# Side-chain requirements for a minibinder against ThiS

The target is thiamine biosynthesis protein ThiS, a small sulfur carrier. Its site comprises a patch of β-sheet, the adjoining loops and one helical residue, and it faces the first two helices of a 94-residue minibinder.

Target sequence: MEVSLNGESITLSNESLREALCEIGYDPEQQGIAVAINMSVVPRSEWSETNICNGDRIDIVGGKQGG

Starting binder: SKLTKEELIELFLFLMLFLFLAVLEKAEKKGDEKKAEEVIEEYKKNREKAKKVLRNPNEKKDEKQEKIVQKVKKSGGENAEELIEEMKKFLKEQ

Predicted starting complex, target first:
């Protein structure tokens, strides 16, 4: 599925936000990550139960693992 | 700026999100769960207020809104808490 990540179009295989974070290169267990989907902030406690749909806009602030 | 009114509204909302995410990221980095919850709740309230306020026509509002947008863009995310307070004051005054 295709989504917007911080203004850039990307392709994701995972519909779960938590798994998608891993796919993008974030460690969802690491502190210091803030996430919003379609202008709504998604609290860390909701990441595993939050799904991403084709065409969603995702905005992330925080350091990636491996950076 | 040559933005349409709709584009200016969307940019204001996006920049406000960006600033709140920057503050949330800081709270998350410190593990300050109470602050993180406060930031998220504050964002929800101000986002809804902004959606209501920015739809109302007012030429003085549009000029001031444009100035705030440009200031936030030039900051690149620095001084996020200060800029959030400027946005909140703008919304309250409307």
């Amino acid at each position: 599925m295709e989504v917007s990540l911080n203004g850039e179009s990307i392709t994701l295989s995972n519909e779960s936000l938590r798994e998608a974070l891993c796919e993008i290169g974030y460690d969802p267990e690491q502190q210091g990550i803030a996430v919003a989907i379609n202008m709504s902030v998604v609290p860390r406690s909701e990441w595993s139960e939050t799904n991403i749909c084709n065409g969603d806009r995702i905005d992330i602030v925080g350091g990636k693992q491996g950076g | 700026s040559k933005l349409t009114k709709e584009e200016l509204i969307e940019l204001f909302l996006f920049l406000m999100l960006f600033l709140f995410l920057a503050v949330l990221e800081k709270a998350e980095k410190k593990g300050d769960e109470k602050k993180a919850e406060e930031v998220i709740e504050e964002y929800k309230k101000n986002r809804e207020k902004a959606k209501k306020v920015l739809r109302n026509p007012n030429e003085k509002k549009d000029e001031k809104q444009e100035k705030i947008v440009q200031k936030v863009k030039k900051s690149g995310g620095e001084n996020a808490e200060e800029l959030i307070e400027e946005m909140k004051k703008f919304l309250k005054e409307q």

All structures and binding effects described here are computed predictions, not measurements. Each step applies a set of swaps to the parent sequence, meaning the best design so far, and is compared with it. Swapped residues always belong to the binder.

## 1. Lys29Ala + Tyr43His

Lys29 grazes target Gln31 and Gly32, while Tyr43 rests against target Met39 and Val41 and hydrogen-bonds to the Met39 backbone. In the prediction, this mutant looks like a step backward. Ala29 keeps the faint contacts, but His43 retains only Val41. Histidine is probably too short to replace the tyrosine hydroxyl, although the swaps are not tested separately.

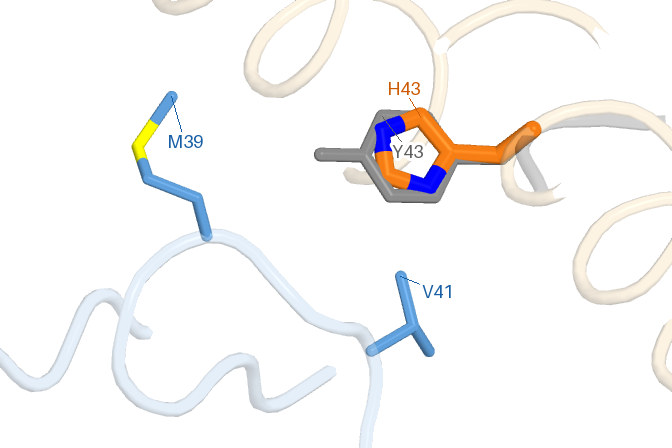
Tyr43His beside target Met39 and Val41, with the old side chain gray, the new one orange and target residues blue. Each close-up shows one of several predicted models, with close polar atoms joined by dashes; only those that persist from model to model count as bonds in the text.

## 2. Phe14Arg + Arg47Ser

Phe14 lies against target Arg57, and Arg47 touches target Met39 and hydrogen-bonds to its backbone. Carrying both swaps, the binder is essentially unchanged in predicted binding, and the parent sequence stays. Arg14 still meets Arg57 despite their like charges, while Ser47 has no stable contact. Neither original side chain seems essential, unless opposing effects cancel.

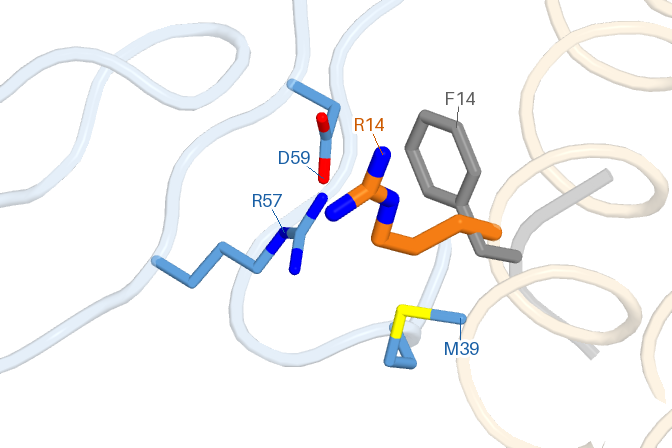
Phe14Arg with target Met39, Arg57 and Asp59.

## 3. Leu24Asp + Lys29Tyr + Tyr43Phe

Leu24 covers target Ala34, Lys29 brushes the target's Gln31–Gly32 loop, and Tyr43 engages target Met39 and Val41. Modelled binding is far worse than that of the parent sequence. No reliable pose emerges, so the new contacts are unknown. Placing a carboxylate on nonpolar Ala34 and removing the tyrosine hydroxyl are both plausible costs.

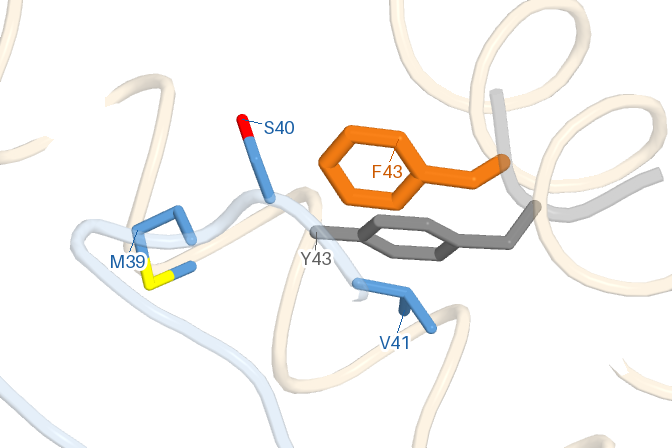
Tyr43Phe laid onto the parent pose, with target Met39, Ser40 and Val41.

## 4. Leu17Tyr + Leu21Trp + Tyr43Trp

Leu17 contacts target Ala36, Met39 and Asp59; Leu21 spans target Ala34, Val35, Ala36, Asp59 and Val61; Tyr43 meets target Met39 and Val41. Predicted affinity falls sharply, and the binder cannot be placed with confidence. Three larger aromatic side chains may overcrowd a closely fitted surface.

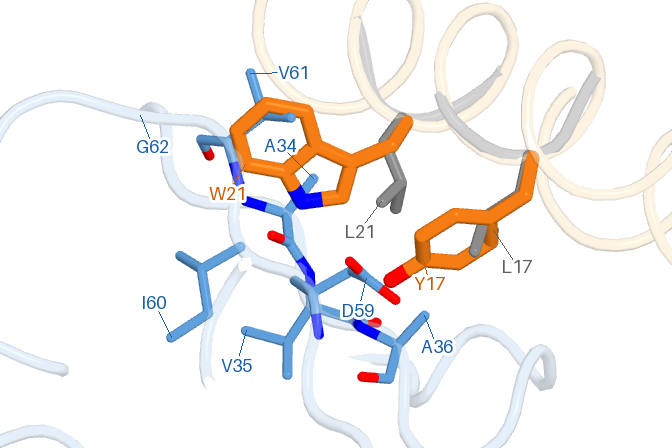
Leu21Trp and Leu17Tyr laid onto the parent pose, with target Ala34, Ala36, Asp59 and Val61.

## 5. Leu13Ala + Glu28Met

Leu13 only skims target Met39. Glu28 sits against target Gly32, shares a backbone hydrogen bond with it and forms a salt bridge with target Arg44. The variant shows much poorer computed binding, with no dependable pose. Methionine cannot form the salt bridge, a likely cause, though losing Leu13 may also matter.

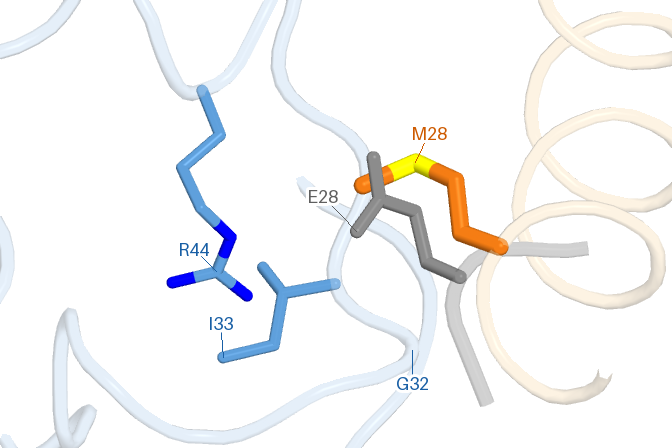
Glu28Met with target Gly32, Ile33 and Arg44.

## 6. Phe14Arg + Glu28Asp + Lys29Ala

Phe14 touches target Arg57, Glu28 links target Gly32 and Arg44, and Lys29 grazes target Gln31 and Gly32. This mutant looks like an improvement in the prediction and becomes the parent sequence.

Asp28 keeps the salt bridge, lies against target Gln31 and Gly32, and hydrogen-bonds to the backbone of target Gly32 and Ile33. Arg14 reaches target Met39 while remaining near Arg57, Ala29 stays peripheral, and binder Arg47 loses its hydrogen bond. The shorter acid plausibly fits the loop more closely, but no swap can be credited alone.

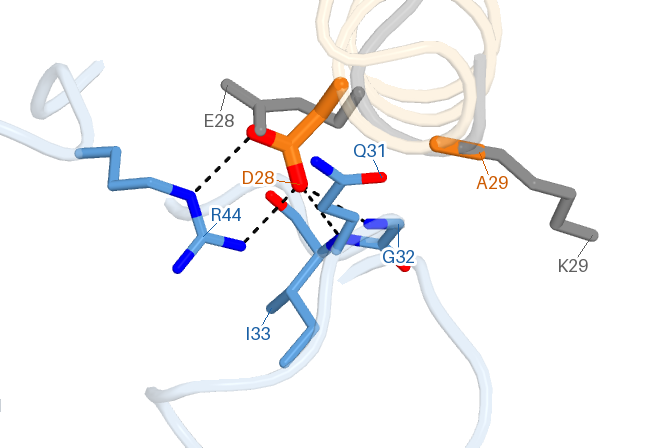
Glu28Asp and Lys29Ala with target Gln31, Gly32, Ile33 and Arg44.

## 7. Glu10Asp + Ala22Ile

Glu10 forms a salt bridge with target Arg57, and Ala22 just reaches target Val61. Carrying these swaps, the binder is improved in predicted binding, and both enter the parent sequence. Asp10 has no persistent target contact, and Ile22 still only grazes Val61. The contacts do not explain the gain.

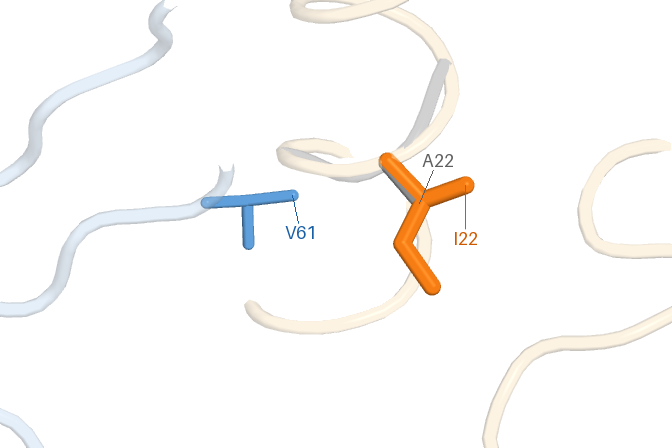
Ala22Ile with target Val61.

## 8. Leu21Phe + Glu25Gln + Asp28His

Leu21 covers target Ala34, Ala36, Asp59 and Val61; Glu25 touches target Gly32 and Val61; Asp28 holds target Gly32, Ile33 and Arg44. Computed binding is far worse than that of the parent sequence, and the pose is uncertain. Histidine removes the charge that complements Arg44, and phenylalanine may fit the sheet poorly.

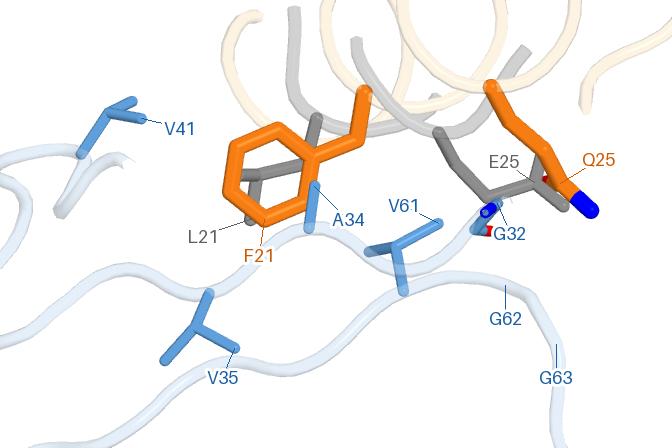
Leu21Phe and Glu25Gln with target Gly32, Ala34 and Val61.

## 9. Glu25Ala + Asp28Glu + Asn79His

Glu25 rests on target Gly32 and Val61, Asp28 bonds to the target's loop backbone and Arg44, and Asn79 has no stable target contact. Expected affinity decreases. Ala25 keeps only Val61, and His79 remains unengaged. Glu28 retains Gly32 contact and the salt bridge but loses both backbone hydrogen bonds. This suggests that the acid's length matters, although Glu25Ala may share the cost.

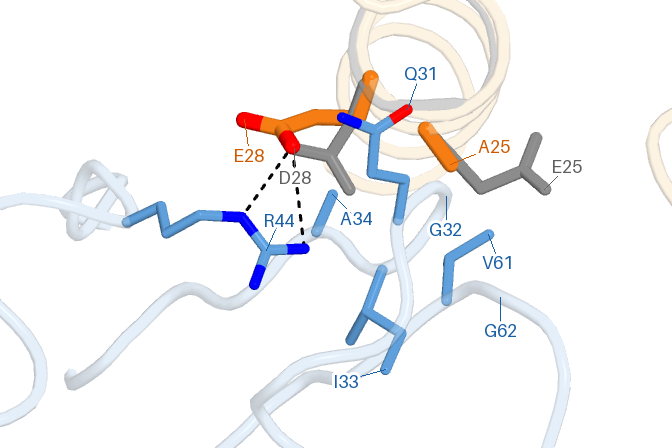
Asp28Glu and Glu25Ala with target Gly32, Ile33, Arg44 and Val61.

## 10. Arg14Phe + Glu25Pro + Ala29Trp

Arg14 lies on target Met39 near Arg57, Glu25 meets target Gly32 and Val61, and Ala29 skims target Gln31 and Gly32. The variant shows far poorer predicted binding and no trustworthy pose. Proline lacks the amide hydrogen that helical bonding requires, so it may distort the first helix, while tryptophan may crowd the target loop.

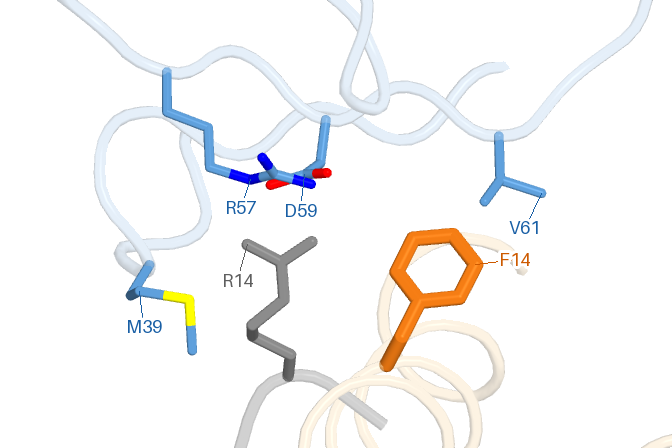
Arg14Phe laid onto the parent pose, with target Met39, Arg57, Asp59 and Val61.

## 11. Ala29Pro + Ile40Val + Arg47Ile

Ala29 brushes target Gln31 and Gly32. On the second helix, Ile40 covers target Val41 and Pro43, and Arg47 touches target Met39. As modelled, this mutant looks like a large step backward. Val40 loses Pro43, Ile47 scarcely reaches Met39, and Pro29 keeps the faint loop contacts. Thinner packing and proline strain in the first helix could both contribute.

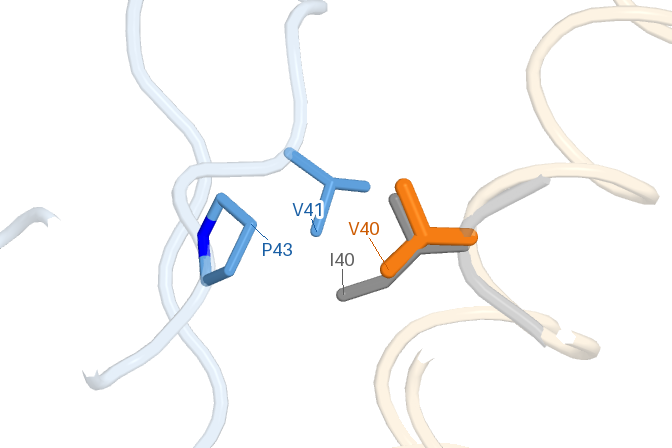
Ile40Val with target Val41 and Pro43.

## 12. Leu17Ile + Ala29Pro + Gly31Gln

Leu17 contacts target Ala36, Met39 and Asp59, while Ala29 and Gly31 lightly touch the target loop around Gln31. Carrying these swaps, the binder is severely impaired in predicted binding. Ile17 keeps only Ala36, Pro29 still grazes the loop, and the binder's new Gln31 finds no steady partner. Isoleucine branches nearer the backbone and may lack leucine's reach, though the proline again confounds the comparison.

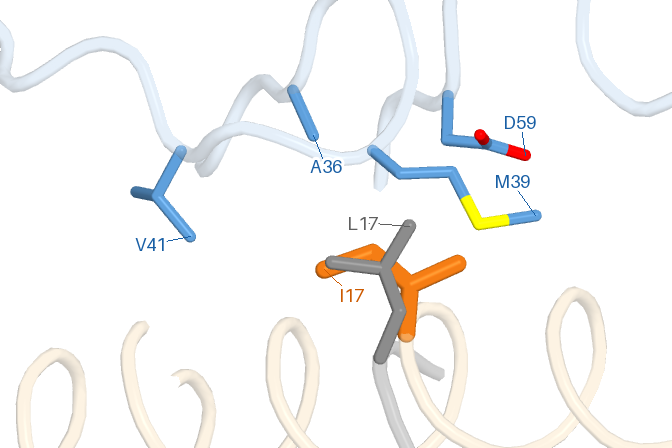
Leu17Ile with target Ala36, Met39, Val41 and Asp59.

## 13. Arg14Val + Leu17Tyr

Both original residues touch target Met39, with Arg14 also near target Arg57 and Leu17 on target Ala36 and Asp59. Modelled binding is worse than that of the parent sequence.

Tyr17 keeps leucine's partners and adds a hydrogen bond to Asp59, but Val14 hardly reaches Met39. Elsewhere, binder Phe18 gains target Asp59 and binder Glu25 gains target Gly62, whereas binder Leu21 loses target Ala34 and Asp59, and binder Arg47 loses Met39. The new bond apparently fails to repay the disturbed packing.

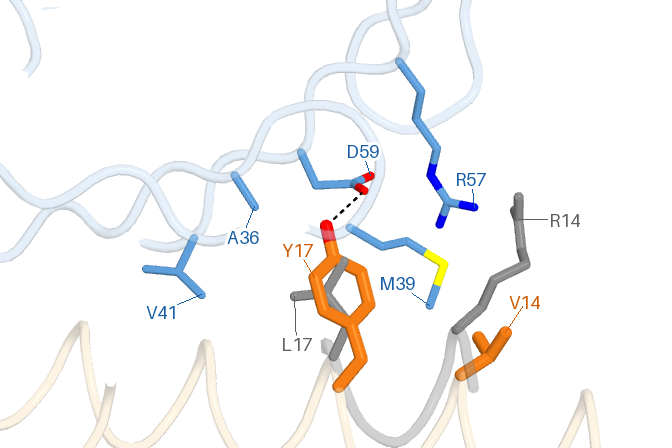
Leu17Tyr and Arg14Val with target Ala36, Met39, Arg57 and Asp59.

## 14. Phe18Val + Leu21Tyr + Gly31Leu

Phe18 leans on target Val61, Leu21 covers the target sheet, and Gly31 grazes target Gln31. Predicted affinity drops steeply, leaving no well-defined pose. Tyrosine may be too large and polar for position 21, and the smaller Val18 may uncover Val61.

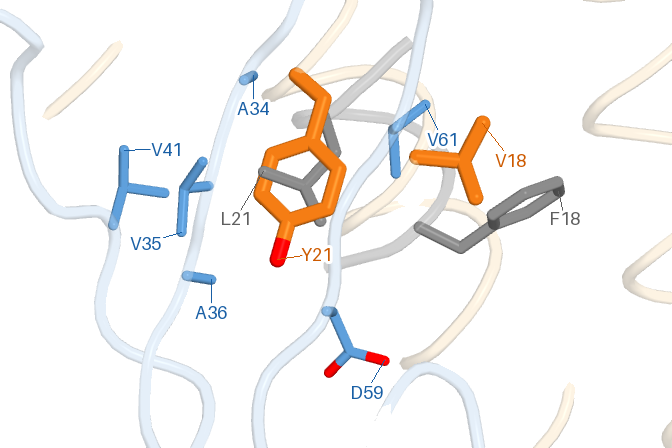
Leu21Tyr and Phe18Val with target Ala34, Ala36, Asp59 and Val61.

## 15. Leu21Gln + Ala29Val + Arg47Gln

Leu21 sits on target Ala34, Ala36, Asp59 and Val61, Ala29 skims target Gln31 and Gly32, and Arg47 meets target Met39. The variant shows much poorer computed binding and cannot be reliably positioned. Glutamine is close to leucine in size, so its polar amide on a largely nonpolar patch is a likely liability.

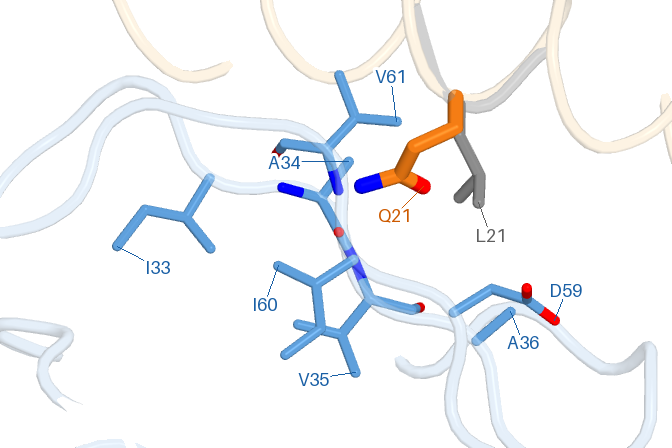
Leu21Gln laid onto the parent pose, with target Ala34, Ala36, Asp59 and Val61.

## 16. Arg47Phe + Lys88Val

Arg47 rests on target Met39, while Lys88, in the fourth helix, has no lasting target contact. In the prediction this mutant looks like a wash, and neither swap is kept. Phe47 preserves the Met39 contact and Val88 stays unengaged, suggesting that position 47 needs no positive charge.

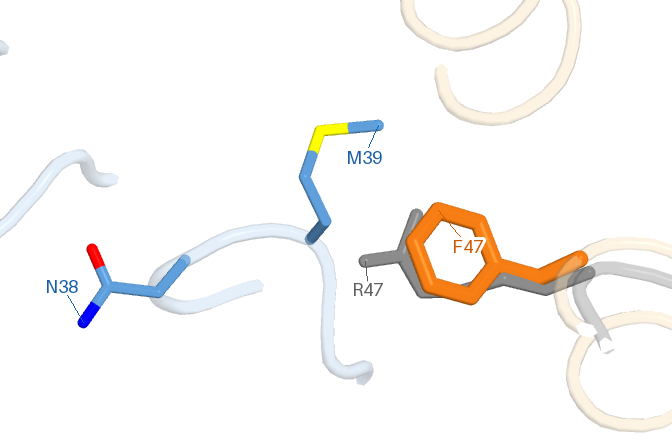
Arg47Phe with target Asn38 and Met39.

## 17. Leu21Asn + Leu24Glu

Both leucines cover target Ala34, and Leu21 also reaches target Ala36, Asp59 and Val61. Predicted binding is far worse than that of the parent sequence, with no credible pose. Burying an amide and a carboxylate here would probably strip them of water without offering adequate polar partners.

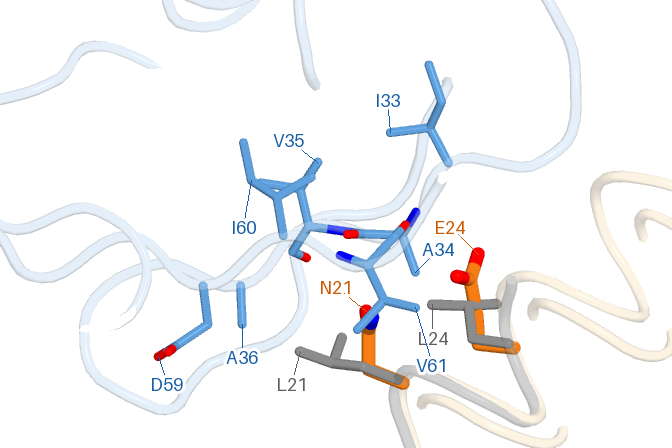
Leu21Asn and Leu24Glu laid onto the parent pose, with target Ala34, Ala36, Asp59 and Val61.

## What the predictions favor

The best design is the product of step 7. It carries Glu10Asp + Phe14Arg + Ala22Ile + Glu28Asp + Lys29Ala and is predicted to bind far better than the starting binder, through a confidently modelled interface.

Final binder: SKLTKEELIDLFLRLMLFLFLIVLEKADAKGDEKKAEEVIEEYKKNREKAKKVLRNPNEKKDEKQEKIVQKVKKSGGENAEELIEEMKKFLKEQ

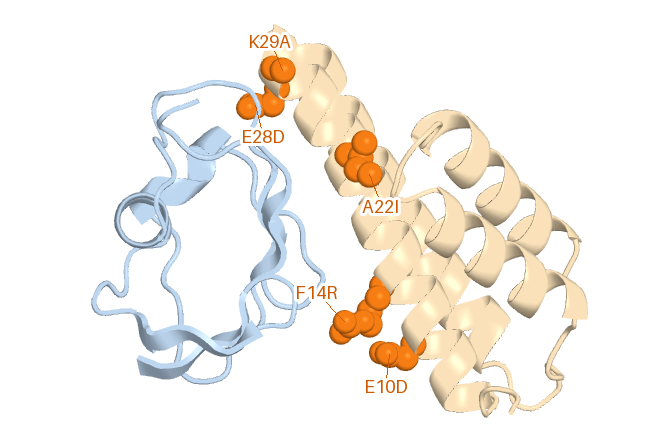
The final complex, with the target pale blue, the binder pale orange and side chains that differ from the start as orange spheres.

Because every step combines swaps, preferences at single positions are inferences. The predictions favor leucines at binder positions 17, 21 and 24 over the target sheet around Ala34, Ala36 and Val61, flanked by binder Phe18 and Glu25. At position 28 they favor aspartate, which both pairs with target Arg44 and hydrogen-bonds to the backbone of target Gly32 and Ile33. On the second helix, they favor Ile40 against target Val41 and Pro43, and Tyr43 bonded to the target's Met39 backbone. Binder positions 14 and 47 appear more permissive.

The predictions disfavor aromatic or polar replacements for Leu21, acids at position 24, isoleucine or tyrosine at 17, loss of the acid at 28, and proline in the first helix. Overall, they favor a closely fitted aliphatic surface on the ThiS sheet, with a short acid and a tyrosine securing the loops beside it.